# Fitting a minibinder to 6-pyruvoyltetrahydropterin synthase

The surface this binder covers on 6-pyruvoyltetrahydropterin synthase is a stretch of β-strands with adjoining loops. The binder has 74 residues and meets it with two helices and the loop between them.

Target: MTSATIRTGYVTRIEHFSAAHRLNSIHLSPTENQVLFGKFEVTIKGQINPQSGMVINITDLKKTLQIAVMEPCDHRNLDVDVPFFHSQPSTTENLAVFLWENIKQHLPLSKTYELHEIKLYETDKNVVTYRGE

Starting binder: MSMTERLQNLVEMGLKRAGFTAIIFLSDDDLEFQKFVAEESIKWLEKYEDDPKVKEFIEELKKLLEEYKKEIAQ

Computed backbone of the complex, before any changes:
């Protein structure tokens, strides 16, 4: 037996959080924040491990999202509590960039899988897709 | 009034009373997300429940949350 079949899978996990951020804000009204009810999908692309049958261990993915998404964002004020937003607006696009970078930083290093895509839902009809570039 | 309309009204009015705004676009066919919005809104508003009007919104949201739980369980 000189070769094995290597199959590629895509695993998507859906997460929800809520956070406050400044409405339309390059400035100003410090008296009022908008609450965002966030829904996002994170997709990992990788080899289906022939022994376990998995692309990524679900426990590892859940732990990564807890650290990278829930702890910094859930029930937080993004503009105050998240340093990334001290220098840039807390738009849906920039939130997708932040989540990508933070998930990538906390995802276990692997030769067989990688972060592929984030979709962040502003509404059920307005979706930001970010793939790291 | 639909559950979706009730949720949107309660969330917007309740959060506004507490000093926030919310812009929400709810899909009628995503009951799990609507339930999530109800749950999270209650958590945000509980920080301000000393205001009797906020407490009323919390109570109404809790009633609506129970309706979502029943609808999803079917």
């Amino acid at each position: 037996m000189t070769s094995a079949t290597i199959r590629t899978g895509y695993v998507t996990r859906i997460e929800h959080f809520s956070a406050a951020h400044r409405l339309n804000s390059i400035h100003l009204s410090p008296t009022e924040n908008q609450v965002l009810f966030g829904k996002f999908e994170v997709t990992i692309k990788g080899q289906i491990n022939p022994q376990s049958g998995m692309v990524i261990n679900i426990t590892d993915l859940k732990k990564t999202l807890q650290i990278a998404v829930m702890e910094p964002c859930d029930h937080r004020n993004l503009d105050v509590d998240v340093p990334f937003f001290h220098s840039q607006p807390s738009t849906t696009e920039n939130l997708a960039v932040f989540l990508w970078e933070n998930i990538k930083q906390h995802l276990p290093l692997s030769k067989t899988y990688e972060l592929h895509e984030i979709k962040l839902y502003e509404t059920d009809k307005n979706v930001v897709t970010y793939r790291g570039e | 009034m639909s559950m979706t309309e009730r949720l949107q009204n309660l969330v917007e009015m309740g959060l506004k009373r507490a000093g926030f705004t919310a812009i929400i676009f709810l899909s009628d066919d995503d009951l799990e997300f609507q339930k999530f919005v109800a749950e999270e809104s209650i958590k945000w508003l509980e920080k301000y429940e000393d205001d009797p009007k906020v407490k009323e919104f919390i109570e109404e949201l809790k009633k609506l949350l129970e309706e979502y739980k029943k609808e999803i369980a079917q």

Every structure and outcome here is a computed prediction, and none is a bench measurement. Target residues are always marked as such; all other residues, and all mutations, are the binder's.

## 1. F20W, E40L, S41D

Phe20 rests on target Asn33 and Val35, Glu40 hydrogen-bonds to target Ser18 and His75, and Ser41 grazes target Phe37. The predicted effect of these mutations on binding is negative. No reliable pose emerges, so the cause is unclear.

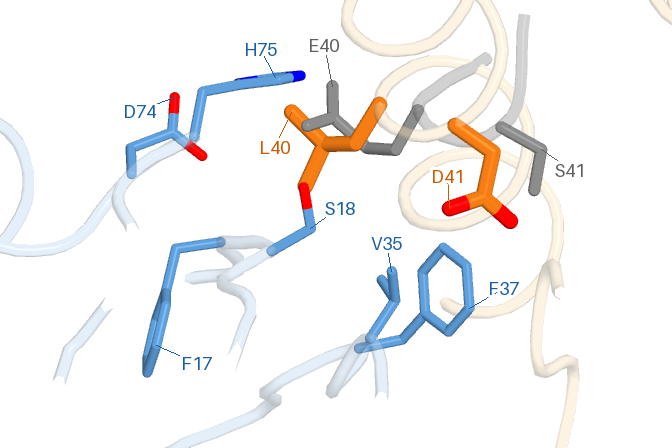
E40L and S41D overlaid on the earlier pose near target Ser18, Phe37 and His75, with old side chains gray, new ones orange and target residues blue. Throughout, dashed lines are the polar contacts of just the one model drawn; the discussion ignores those that don't recur across predictions.

## 2. F36Y, S41W, K43S

Phe36 lies against target His16, Phe17 and Phe37, Ser41 is at the edge of contact, and Lys43 leans on target His75. This candidate is predicted to underperform the starting design. Its placement is uncertain, leaving no contacts to interpret.

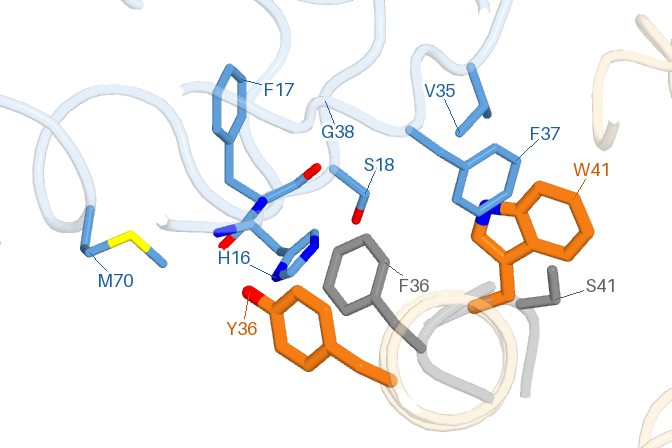
F36Y and S41W overlaid on the earlier pose near target His16, Phe17 and Phe37.

## 3. V11Y, D30L, W44L

Val11 touches target Phe37, and Asp30 skims target Lys39. Trp44 hydrogen-bonds to target Ser18 and covers target Ala19, Ala20, Val35 and His75. Following these mutations, the modelled complex shows impaired binding. There is no dependable pose, though losing the broad indole ring is a plausible cause.

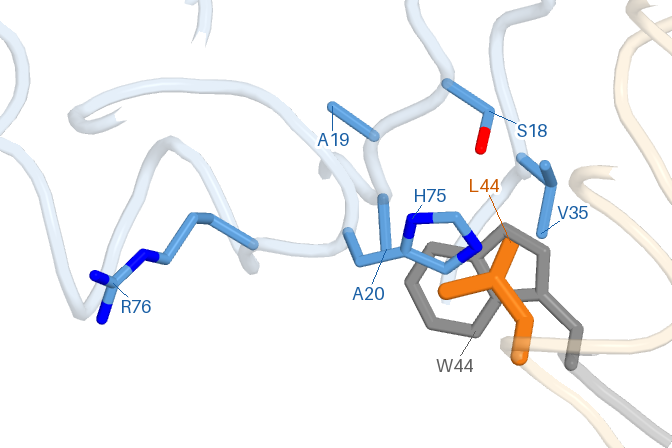
W44L overlaid on the earlier pose near target Ser18, Val35 and His75.

## 4. I23N, F25H

In the loop, Ile23 hardly reaches target Gln34, and Phe25 sits on target Thr123. Modelled together, the mutations appear to enhance binding, and both carry forward. Asn23 now settles against target Gln34, and His25 against target Lys125. Polar side chains probably suit these polar neighbours, although neither mutation is tested alone.

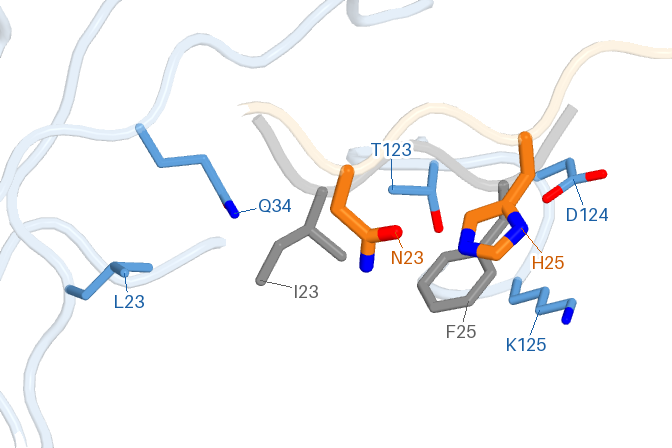
I23N and F25H with target Gln34, Thr123 and Lys125.

## 5. T21N, F36L, W44Q

Thr21 pairs its backbone with target Asn33 and Val35, while Phe36 and Trp44 lay their rings on the strands. This variant is one to drop, as it is predicted to bind far worse than candidate 4. It cannot be placed reliably, perhaps because both rings are gone.

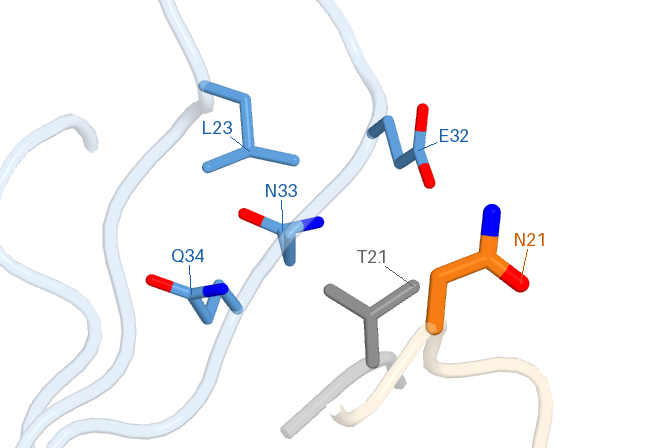
T21N overlaid on the earlier pose near target Glu32, Asn33 and Gln34.

## 6. S41N, K43G, W44S

On helix 2, Ser41 brushes target Phe37, and Lys43 and Trp44 both contact target His75. With these mutations, the computed complex seems far more loosely bound. No pose is trustworthy, but serine cannot fill an indole's space, and glycine may weaken the helix.

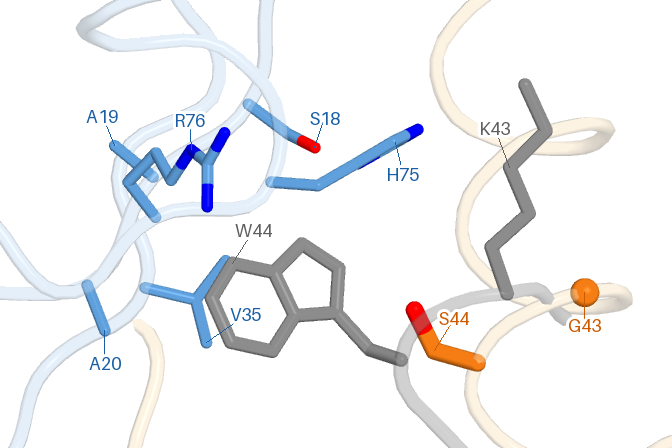
W44S and K43G with target Ser18, Val35 and His75.

## 7. N9E, F36W, W44Q

Asn9 on helix 1 has no lasting contact, whereas Phe36 and Trp44 together span target His16 to Ala20. The predicted effect on binding is strongly negative. As with each earlier Trp44 replacement, the pose is unresolved, which suggests that this ring is an anchor.

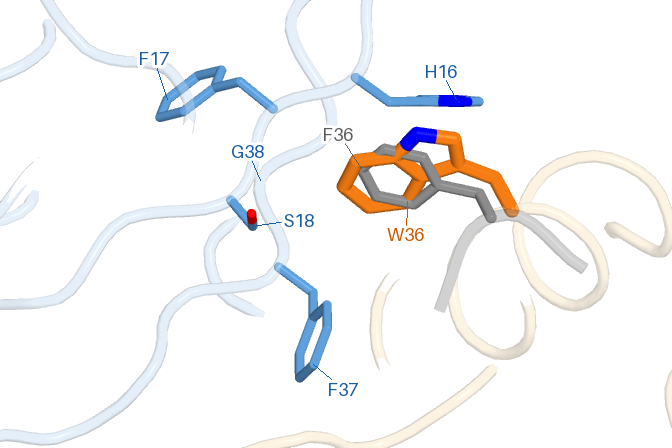
F36W with target His16, Phe17 and Phe37.

## 8. T21N, F33E, K43L

Thr21 touches target Glu32, Phe33 covers target His16 and Phe37, and Lys43 meets target His75. This binder is predicted to underperform the best design so far. Asn21 keeps the backbone pairing and Leu43 still reaches target His75, but Glu33 makes no stable contact. Lost aromatic packing is the likeliest cost.

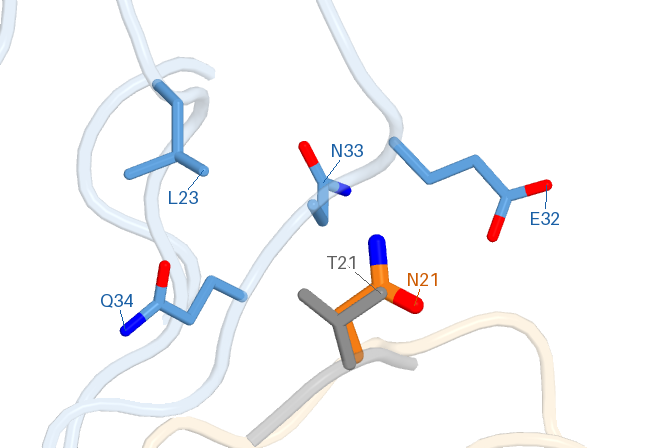
T21N with target Glu32, Asn33 and Gln34.

## 9. V11I, F20E

Val11 contacts target Phe37, and Phe20 lies over target Ala20, Asn33 and Val35. After these mutations, the complex shows weaker predicted binding. Ile11 keeps its contact, but Glu20 scarcely engages, and Leu15 leaves target Phe37. A carboxylate probably suits this largely nonpolar patch poorly, and a new salt bridge from Asp30 to target Lys39 does not compensate.

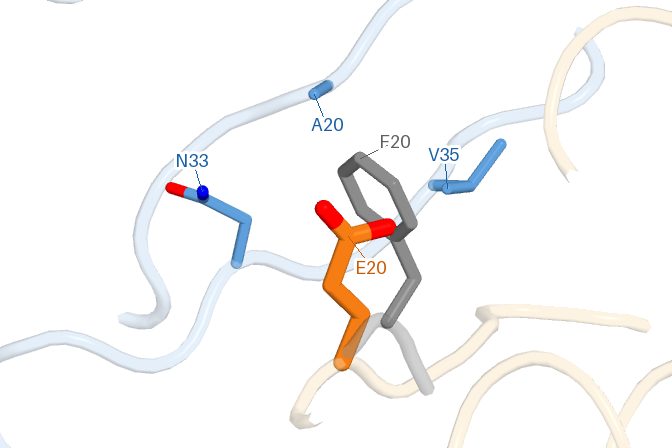
F20E with target Ala20, Asn33 and Val35.

## 10. T21S, E40S, S41A

Thr21 rests on target Glu32, and Ser41 grazes target Phe37. Glu40 hydrogen-bonds to target Ser18 and His75 but sits near the like charge of target Asp74. In the model, these mutations appear to enhance binding greatly, and all three carry forward.

Ser21 retains the backbone pairing, and Ala41 stays peripheral. Ser40 touches target Phe37 and has a backbone hydrogen bond with target His75, whose backbone also gains a bond from Lys47. Relief of charge repulsion may help, but the credit cannot be divided. Candidate 1 also removes Glu40 and fares worse, albeit with a new acid at position 41 and a larger ring at 20.

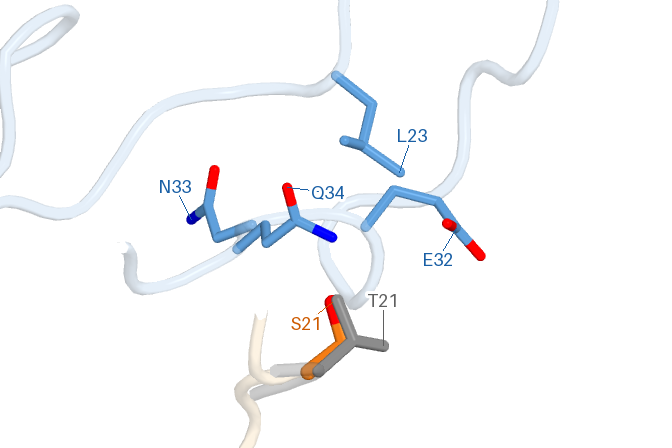
T21S with target Glu32, Asn33 and Gln34.

## 11. A22K, N23Y, F36W

Ala22 skims target Gln34 and Val35. Asn23 now hydrogen-bonds to target Glu122 and the backbone of target Val35, and Phe36 covers target His16, Phe17 and Phe37. The variant is dropped, with far worse predicted binding than candidate 10.

Trp36 keeps the old ring's contacts, but Tyr23 loses both bonds. Lys22 and Ile24 now pair with target Val35, while Ser21 lets go of it. This rearranged strand pairing may be the cost.

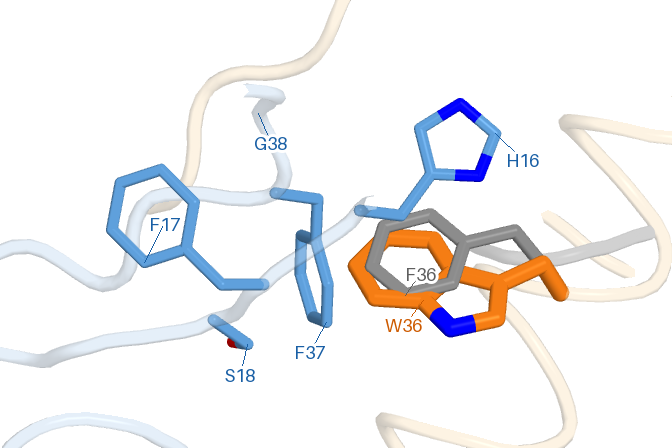
F36W with target His16, Phe17, Ser18 and Phe37.

## 12. F20M, F36G, K47R

Phe20 and Phe36 press on the strands, and Lys47 bonds to the backbone of target His75. With these mutations, the modelled complex seems more loosely bound. Arg47 keeps that bond, but Met20 holds only target Val35, and Gly36 loses contact. Reduced packing probably explains the result.

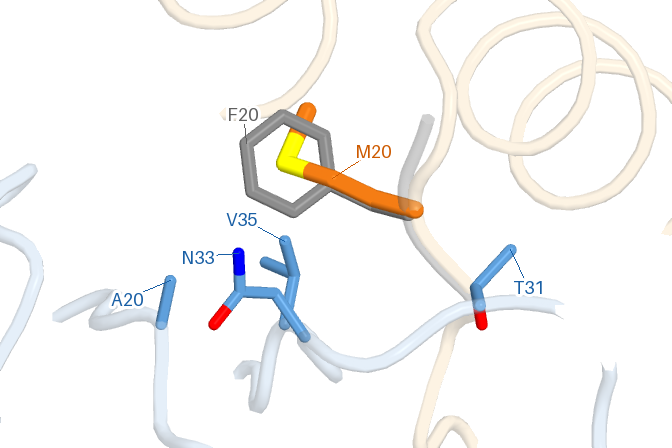
F20M with target Ala20, Asn33 and Val35.

## 13. S21L, K43V

Ser21 pairs with target Asn33 and Val35, and Lys43 lies along target His75. The computed effect on binding is negative. Both interactions survive, Leu21 adds contact with target Glu32 and Gln34, and Ser40 gains hydrogen bonds, so the contacts do not explain the decline.

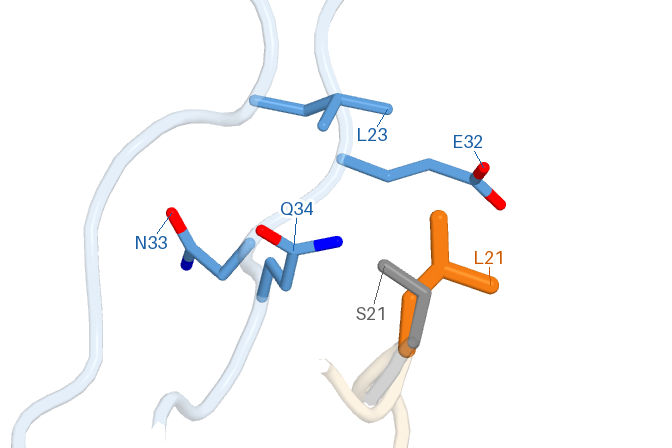
S21L with target Glu32, Asn33 and Gln34.

## 14. S21T, N23Y, H25F

Ser21 and Asn23 hold the loop to the target strand, Asn23 also bonds to target Glu122, and His25 rests on target Thr123. This candidate is predicted to fall far short of the best design so far. Thr21 and Phe25 preserve their positions' contacts, while Tyr23 trades its hydrogen bonds for contact with target Thr123. That makes N23Y the main suspect.

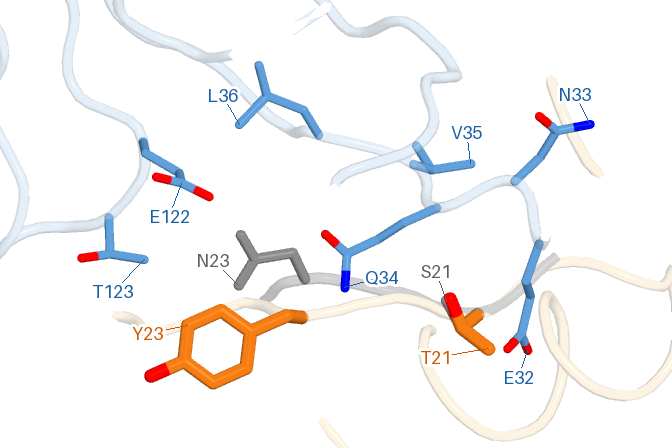
N23Y and S21T with target Asn33, Val35, Glu122 and Thr123.

## 15. V11I, A22I, F36Y

Val11 and Phe36 both touch target Phe37, and Ala22 only brushes the strand. Following these mutations, predicted binding is severely impaired. Ile22 remains marginal, and Tyr36 bonds to the backbone of target Phe17 and Ser18. However, Ile11 and Tyr36 both leave target Phe37, and Asn23 loses target Glu122. The new bonds apparently cannot repay those losses.

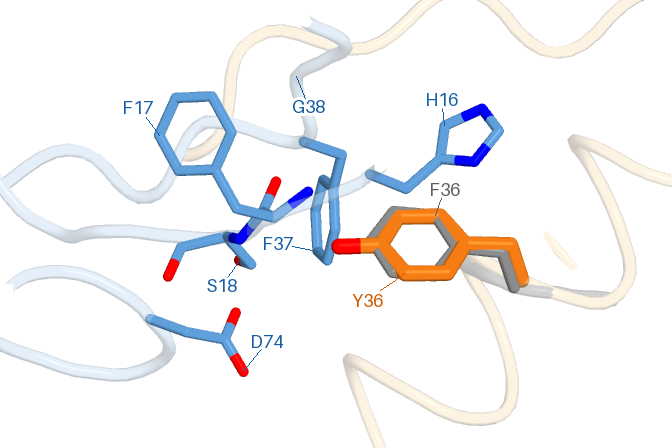
F36Y with target Phe17, Ser18 and Phe37.

## 16. N23R, A41F

Asn23 fits against target Gln34 and Leu36 and bonds to target Glu122, while Ala41 just reaches target Phe37. As modelled, the pair appears to impair binding sharply. No credible pose results; either larger side chain could be crowding the interface.

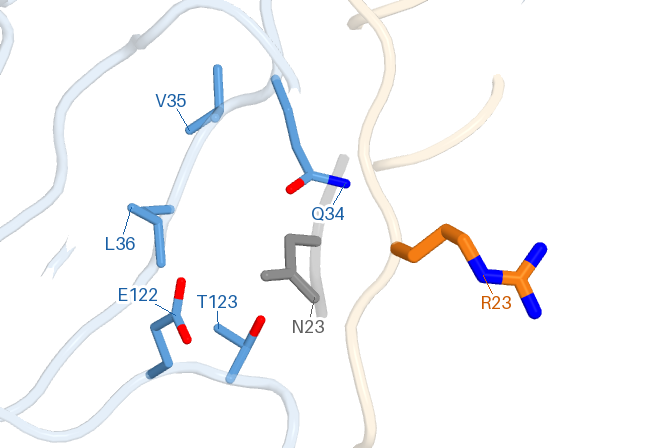
N23R with target Gln34, Leu36 and Glu122.

## 17. F20H, F36M, K43Q

Phe20, Phe36 and Lys43 touch target Val35, Phe37 and His75 respectively, among other contacts. This variant is discarded, as it is expected to bind far worse. The binder shifts, leaving His20 faintly touching target Lys125, Met36 on target Ala20 and Gln43 without a steady partner. The two phenylalanines may help fix its orientation.

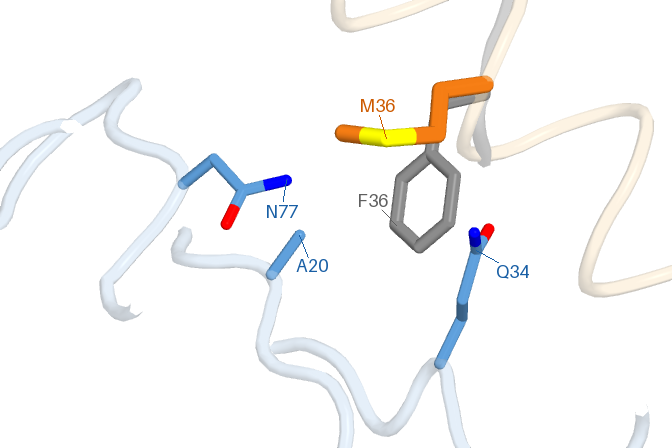
F36M with target Ala20, Gln34 and Asn77, the old binder overlaid on the new pose.

## What this target wants

The best design overall is candidate 10, carrying T21S, I23N, F25H, E40S and S41A. It is predicted to bind far better than the start, with a confidently modelled interface.

Final binder: MSMTERLQNLVEMGLKRAGFSANIHLSDDDLEFQKFVAESAIKWLEKYEDDPKVKEFIEELKKLLEEYKKEIAQ

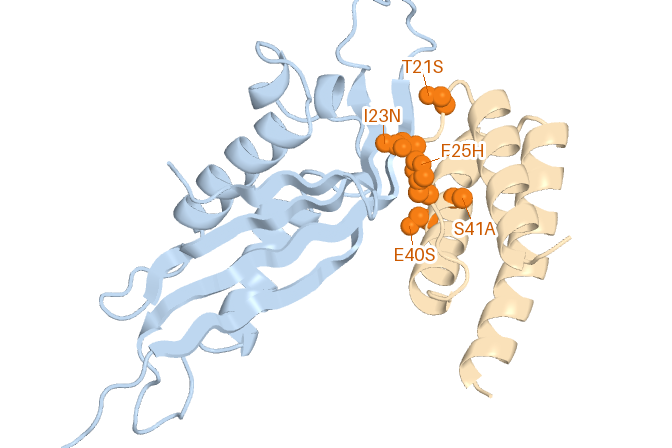
The final complex, with the target pale blue, the binder pale orange and side chains that differ from the start as orange spheres.

The predictions favor a nonpolar cluster around target Phe37, built from Val11, Leu15, Ile24, Phe33, Phe36 and Val37. They also favor Phe20 over target Ala20 and Val35, and Trp44 reaching from target Ser18 to target His75 and Arg76.

The loop does best with compact polar residues, Ser21 and Asn23, whose backbones pair with the target strand, with Asn23 also bonding to target Glu122 and His25 resting on target Thr123. On helix 2, small uncharged residues are preferred at 40 and 41, with Lys43 and Lys47 engaging target His75.

Because every candidate combines mutations, these preferences are inferences. Within that limit, the predictions argue against replacing Phe20, Phe33, Phe36 or Trp44, even with another aromatic where one is tried. They also disfavor bulky residues at binder positions 23 and 41, and an acid beside target Asp74.